# Nanobody variants against a Mesotoga coil containing protein

The target is a coil containing protein from Mesotoga, possibly a single domain of it, and the binder is a 120-residue nanobody.

Target sequence: MIIVSKEELLAFKKLDLLYQMNLLQEQSVRLERKYDCSLEEFRSLVTDSDENYEMWDDLIEWEACNSALLEVRSMLERINAEDIEVR

Starting nanobody: EVQLVESGGGLVQPGGSLTLSCAASGFTFSNYGMAWYRQAPGKKRELVAGVTDSGLLGYMDSVKGRFTISRDNAKNSVYLQMNSLRAEDTAVYYCAAKTASGYGILIEYWGQGTLVTVSS

A model of the two together, with the target as the first chain:
Amino acid sequence: MIIVSKEELLAFKKLDLLYQMNLLQEQSVRLERKYDCSLEEFRSLVTDSDENYEMWDDLIEWEACNSALLEVRSMLERINAEDIEVR
Amino acid sequence: EVQLVESGGGLVQPGGSLTLSCAASGFTFSNYGMAWYRQAPGKKRELVAGVTDSGLLGYMDSVKGRFTISRDNAKNSVYLQMNSLRAEDTAVYYCAAKTASGYGILIEYWGQGTLVTVSS
Repeated sequence: MIIVSKEELLAFKKLDLLYQMNLLQEQSVRLERKYDCSLEEFRSLVTDSDENYEMWDDLIEWEACNSALLEVRSMLERINAEDIEVR
Repeated sequence: EVQLVESGGGLVQPGGSLTLSCAASGFTFSNYGMAWYRQAPGKKRELVAGVTDSGLLGYMDSVKGRFTISRDNAKNSVYLQMNSLRAEDTAVYYCAAKTASGYGILIEYWGQGTLVTVSS
């Protein structure tokens, strides 16, 4: 039997979320470098230009990455504010 | 189990209209970008229209003004309204769902397709 405290479980969860955040940020940075723009700018470029299948697939990826980053940051804020349940 | 089930295909005359539907299950629909692809005989599969998880729309040039993509997150469904159909729109139409995991891995699911035939 392995016994883990509430504090240890929260520490592991926080480390996992920080790892996810770093990977998602690296993916976002790669897309920023590929297109030399922000996501907001890229949305306009893709919607205003002739379709580019690579740009559309990258937009889907970038939007999903942005949404995941927002969720990870929200979870980290809740852990730091002690607004959590361990079950 | 993940499912994407297309419906609404059929035979239609040039200038006619069809509405394609794609019903999704087995994943958190609102987190995925949704798209319609098509594959005509002897051709590669190509993107027709897409809608991101944030609601941004994209269309290939040949369908702009004729096709409209929409999504309904409450019904876990995406639609393609096809108007002013032409013979060149004849293809199997596929619904696809795409997102990235929290670890940066691209996730995609595909439906089985629905046939649209535009012929006089």

The site is mostly helical. It includes target Y53, W56, D57, L59, I60, E61 and E63, along with L23, L24, R43, V46 and the loop from S49 to E51. Numbering runs sequentially along each chain and follows no antibody scheme. All structures and binding outcomes here are computed, and none is measured.

## Step 1: L56F

L56F in CDR2 is predicted to be advantageous over the starting design. Leucine rests against target R43, while phenylalanine keeps that contact and also reaches target W56 and L59. The larger ring plausibly covers more nonpolar surface, outweighing the loss of packing between binder D53 and target E63. This variant becomes the running best.

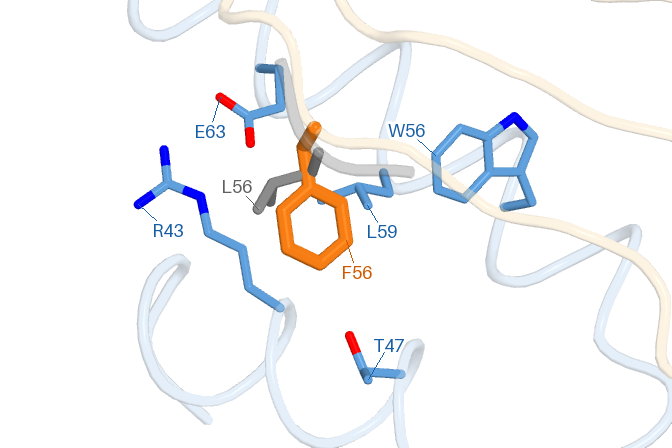
L56F near target R43, W56 and L59, with the old side chain in gray, the new one in orange and target residues in blue. These views use one predicted model apiece and draw its polar contacts as dashes; the text counts only contacts that most of the models share.

## Step 2: K98Y

With K98Y in CDR3, predicted affinity falls sharply. Lysine forms a salt bridge with target D57, and the tyrosine variant cannot be placed reliably on the target. Replacing a flexible cation with a bulky neutral ring probably removes an important anchor, so lysine stays.

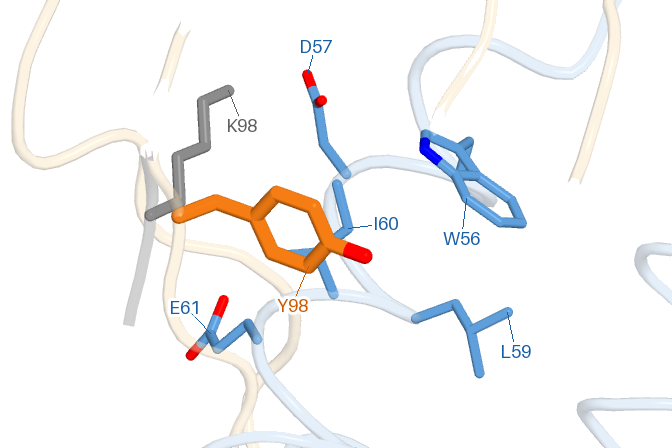
K98Y laid onto the earlier design's pose, near target D57, I60 and E61.

## Step 3: L106I

L106I in CDR3 is predicted to be tolerated, with no clear gain. Both isomers lie against target E61, although binder F56 loses its contact with target W56. The position of the branch seems to matter little, and the mutation is not kept.

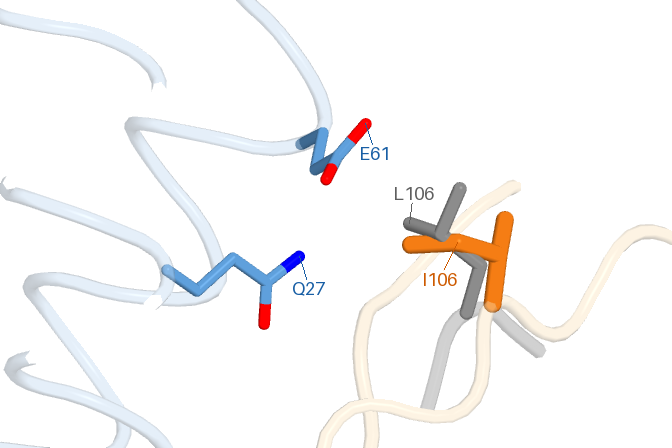
L106I beside target Q27 and E61.

## Step 4: L106R

L106R leaves predicted affinity about level. Arginine retains leucine's packing against target E61 and adds a salt bridge to it, but also approaches the positive target R30. Binder F56 loses target W56 and L59, and binder Y103 loses target L23. These costs may cancel the new charge pair. The running best keeps leucine.

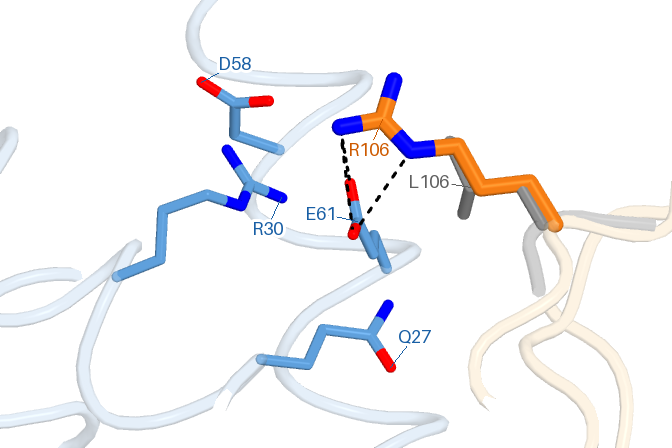
L106R among target Q27, R30, D58 and E61.

## Step 5: T52E + F56H + G102F

The predicted effect of T52E + F56H + G102F is strongly negative. Beforehand, binder T52 meets target W56, L59, I60 and E63, binder F56 covers target R43, W56 and L59, and binder G102 grazes target Q20 and L24. No dependable arrangement emerges for the variant. A carboxylate beside nonpolar residues and target E63 could be at fault, as could the more polar histidine or the added ring, and their effects cannot be separated. All three are discarded.

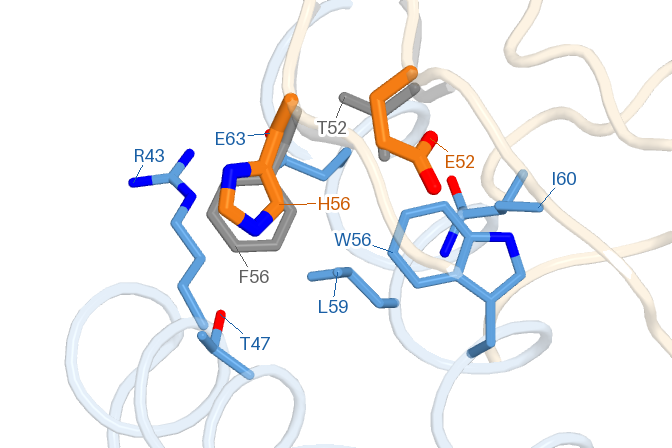
F56H and T52E laid onto the earlier design's pose, near target R43, W56, L59 and E63.

## Step 6: G33A + G58K + Y103L

With G33A + G58K + Y103L, the modelled interface improves greatly. In CDR1, alanine settles against target I60, which glycine hardly reached. In CDR2, a glycine that only skimmed target W56 becomes a lysine that lies along target V46 and W56 and hydrogen bonds to the backbone of target V46 and S49. Lysine suits such a spot because it has a nonpolar stem and a tip that can donate to carbonyls. In CDR3, tyrosine had a hydrogen bond to target D16 and contacts with target Y19, Q20 and L23. Leucine instead meets target L23 and L24 and makes a backbone hydrogen bond to target E61.

The nanobody also shifts. Binder A35, Y37 and F56 gain packing against target W56, Y53 and V46, respectively, while the losses include the hydrogen bond from binder Y37 to target D57. No single mutation can take the credit, and all three enter the running best.

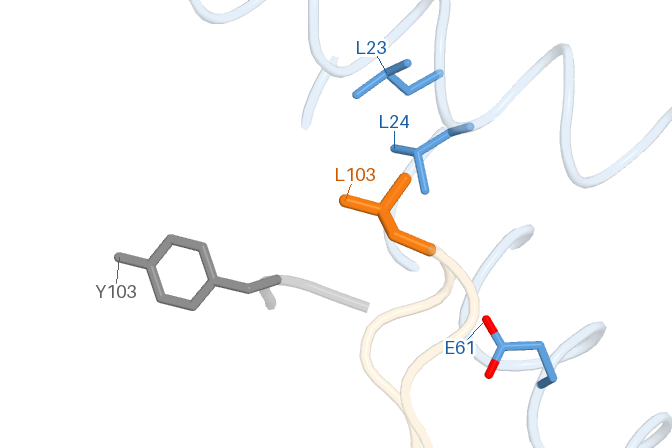
Y103L near target L23, L24 and E61, with the old binder laid onto the new pose.

## Step 7: G50E

G50E in CDR2 is predicted to be severely damaging. Glycine sits at the edge of contact with target W56, and the glutamate variant has no trustworthy placement. A likely cause is that both bulk and charge are forced into a tight space beside the indole ring. Glycine remains.

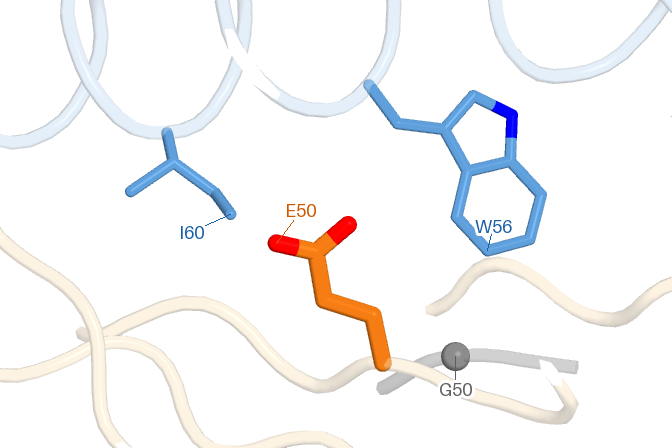
G50E next to target W56 and I60.

## Step 8: A35K

The A35K variant is predicted to bind much worse. This CDR1 alanine touches target W56, whereas lysine forms a salt bridge with target D57 and leans on target I60. The nanobody moves, separating binder Y37 from target Y53, binder K64 from the target T47 backbone, and binder A100 from target I60. Making room for lysine appears to cost more than its salt bridge returns, and the mutation is dropped.

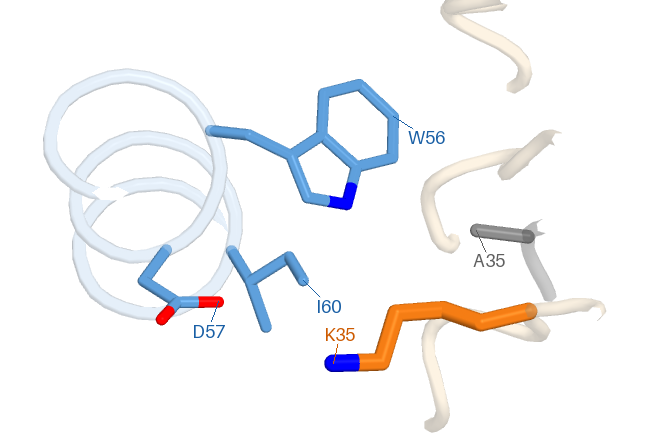
A35K with target W56, D57 and I60.

## Step 9: V51Y + K58G + K98E

Predicted affinity falls steeply with V51Y + K58G + K98E. The variant's position on the target is too uncertain to assign contacts. Glycine removes the side chain that held the backbone of target V46 and S49, glutamate puts a negative charge where lysine paired with target D57, and tyrosine enlarges a residue that scarcely met target W56. Any of these could contribute, and none is retained.

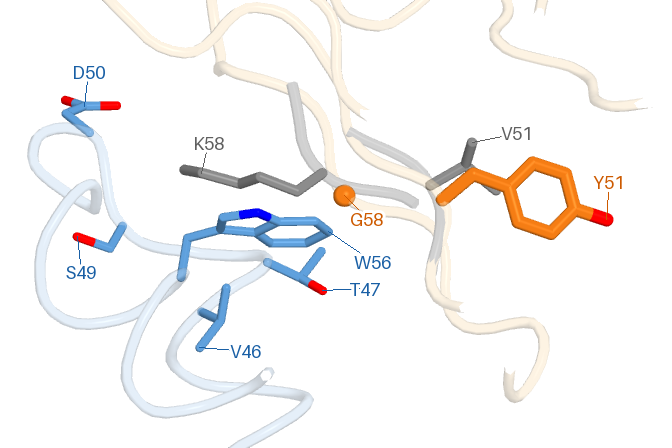
K58G and V51Y near target V46, S49 and W56.

## Step 10: V51I + G104R + L106M

The modelled interface deteriorates under V51I + G104R + L106M. Isoleucine stays as marginal to target W56 as valine was, and methionine preserves leucine's contacts with target D57 and I60. Arginine exchanges glycine's backbone hydrogen bond to target E61 for contact with target Q27, while binder A100 leaves target I60. This suggests a disturbed CDR3, though it isolates no mutation. The running best is unchanged.

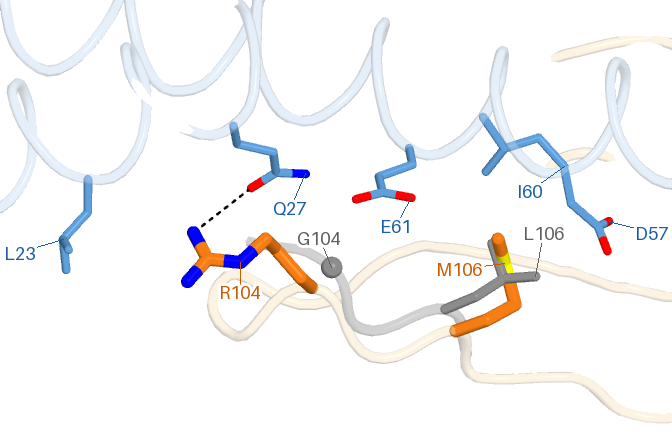
L106M and G104R near target Q27, D57, I60 and E61.

## Step 11: G50W + K58W + K98R

G50W + K58W + K98R has a large negative predicted effect. Binder W50 reaches target W56 and L59, well beyond glycine, and binder R98 still pairs with target D57 but no longer meets I60. Binder W58 touches target T47 and gives up the lysine's hydrogen bonds and packing. Binder A33, Y37 and T52 also lose contacts, so the big rings may be propping the surfaces apart. The set is not kept.

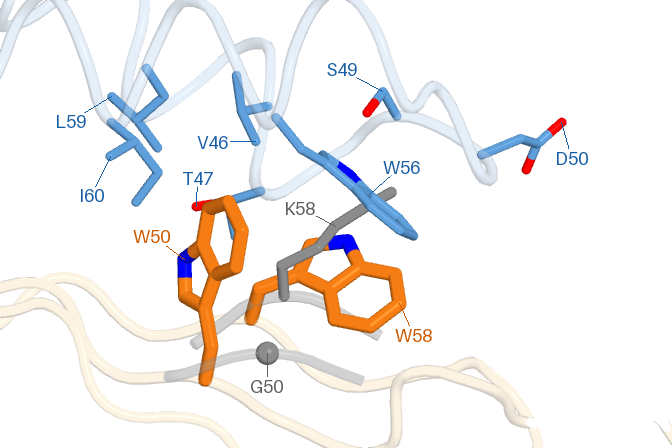
K58W and G50W among target V46, T47, W56 and L59.

## Step 12: V51G

V51G in CDR2 is predicted to be highly damaging. Neither residue makes much contact with target W56, so direct contacts do not explain the result. Elsewhere, binder Y37 and F56 gain interactions with target W56, but binder K64, A100 and L103 lose theirs with target T47, I60 and L23, respectively. Valine may support the nanobody's own fold, and it stays.

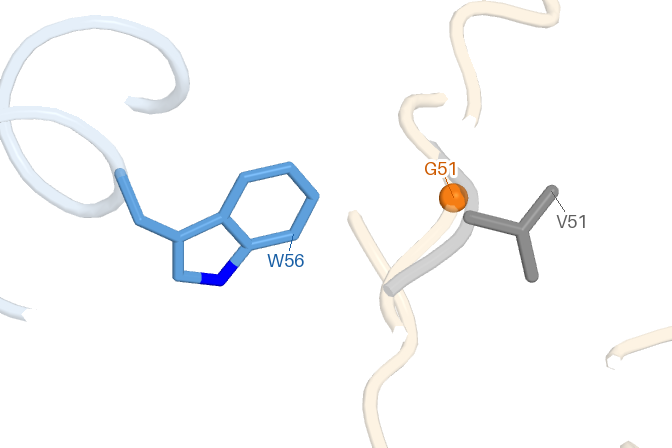
V51G beside target W56.

## Step 13: L57K + G102D + I105W

The nanobody carrying L57K + G102D + I105W is predicted to bind far worse. Originally, binder L57 and I105 only brush target T47 and E61, while binder G102 makes a backbone hydrogen bond to target E61. None of the replacements engages the target consistently, and binder A35, A100 and L103 lose packing. Aspartate may be repelled by target E61 or may reshape the loop, but its share is unknown. All three are set aside.

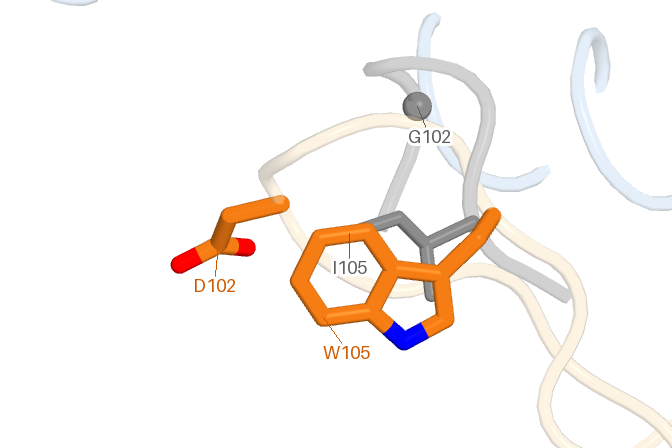
G102D and I105W, with the old binder laid onto the new pose and no target residue near enough to draw.

## Step 14: I105V

The predicted effect of I105V in CDR3 is neutral. Isoleucine only skims target E61, and valine has no persistent contact, so trimming this side chain probably removes little of use. The running best retains isoleucine.

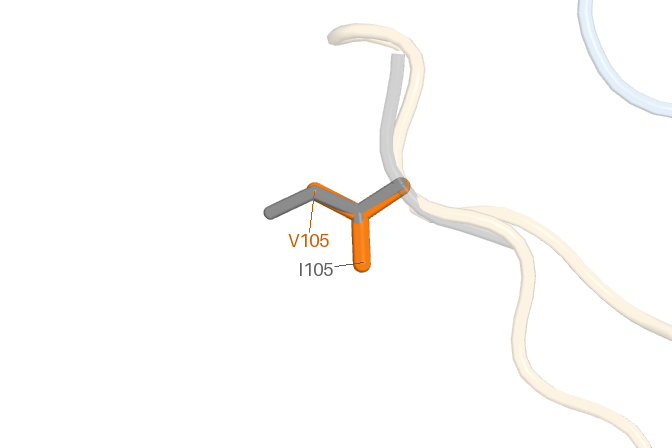
I105V, with no target residue close enough to show.

## Step 15: F56M + G102L + G104D

With F56M + G102L + G104D, predicted affinity falls. Methionine keeps phenylalanine's contacts with target R43, V46 and L59. Binder L102 meets target Q20 and L24, and binder D104 touches target Q27 and pairs with target R30, though close to the like charge of target E61. Both glycines' backbone hydrogen bonds to target E61 disappear, and binder L103 leaves target L23 and L24. The new contacts seem a poor trade for the original CDR3 fit, although methionine may also contribute. None is carried forward.

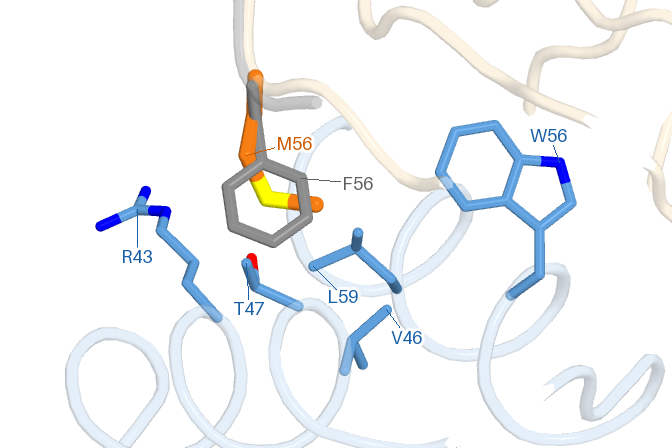
F56M near target R43, V46, W56 and L59.

## Step 16: T52L

The modelled interface improves with T52L in CDR2. Threonine contacts target W56, while leucine spans target W56 and L59. Binder F56 also gains contact with target W56 as binder A35 loses it. A larger, wholly nonpolar side chain plausibly suits this hydrophobic patch better than a hydroxyl-bearing one. T52L joins the running best.

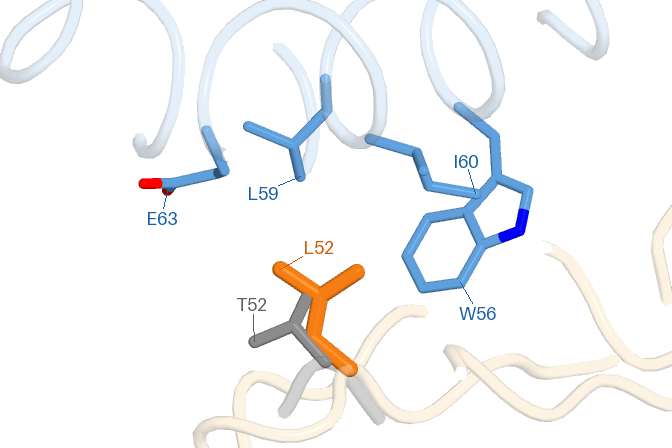
T52L with target W56, L59, I60 and E63.

## Step 17: K98R

The K98R variant is predicted to bind worse. Like lysine, arginine forms a salt bridge with target D57 and rests on target I60, so the local contacts do not explain the difference. Farther away, binder A35 regains target W56, while binder M60 and the like-charged binder E46 both draw away from target E51. The broader guanidinium group may alter how the nanobody sits. Lysine is kept.

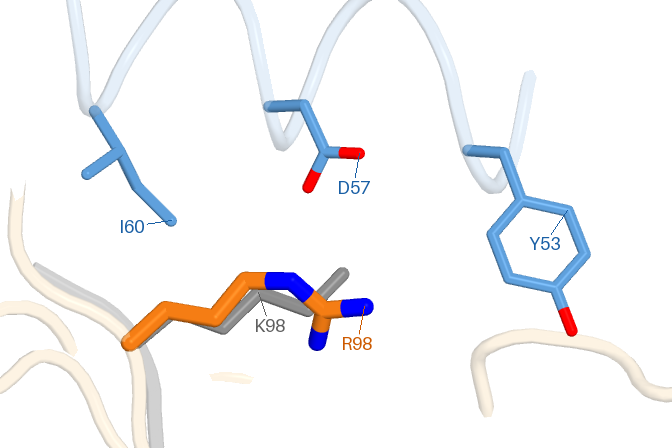
K98R near target Y53, D57 and I60.

## The resulting design

The overall best is the design from step 16, carrying G33A + T52L + L56F + G58K + Y103L. It is predicted to bind far better than the start, with moderate confidence in the modelled interface.

Final nanobody: EVQLVESGGGLVQPGGSLTLSCAASGFTFSNYAMAWYRQAPGKKRELVAGVLDSGFLKYMDSVKGRFTISRDNAKNSVYLQMNSLRAEDTAVYYCAAKTASGLGILIEYWGQGTLVTVSS

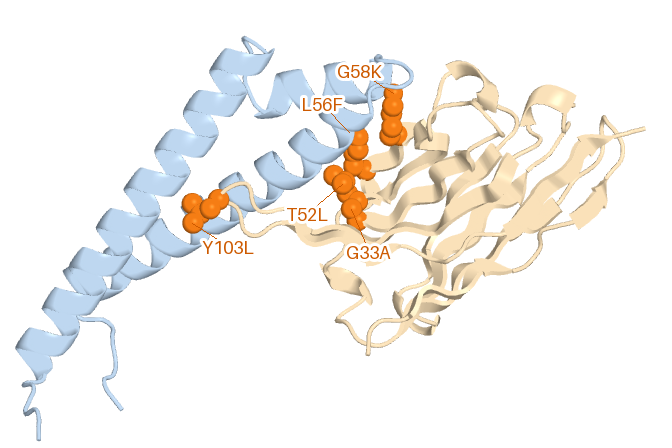
The whole final complex, with the target in pale blue, the binder in pale orange and side chains that differ from the start as orange spheres.

## What this target wants from a binder

The predictions favor nonpolar cover over target W56 and L59, supplied by leucine at binder position 52 and phenylalanine at 56, each supported by a single mutation. They also favor lysine at binder position 98 opposite target D57, where even arginine falls short. Three further binder residues are supported as a group: a small A33 against target I60, K58 reaching the backbone of target V46 and S49, and an aliphatic L103 against target L23 and L24.

Around these, the predictions favor keeping binder A35 and G50 small and uncharged and retaining V51. Binder G102 and G104 also look worth preserving for their backbone bonds to target E61, though they change only in combinations. Binder position 105 accepts valine, and position 106 accepts isoleucine or arginine, at least before the nanobody shifts. The models disfavor charge or great bulk at the small positions facing target W56, and new salt bridges that come at the expense of existing packing bring no predicted gain.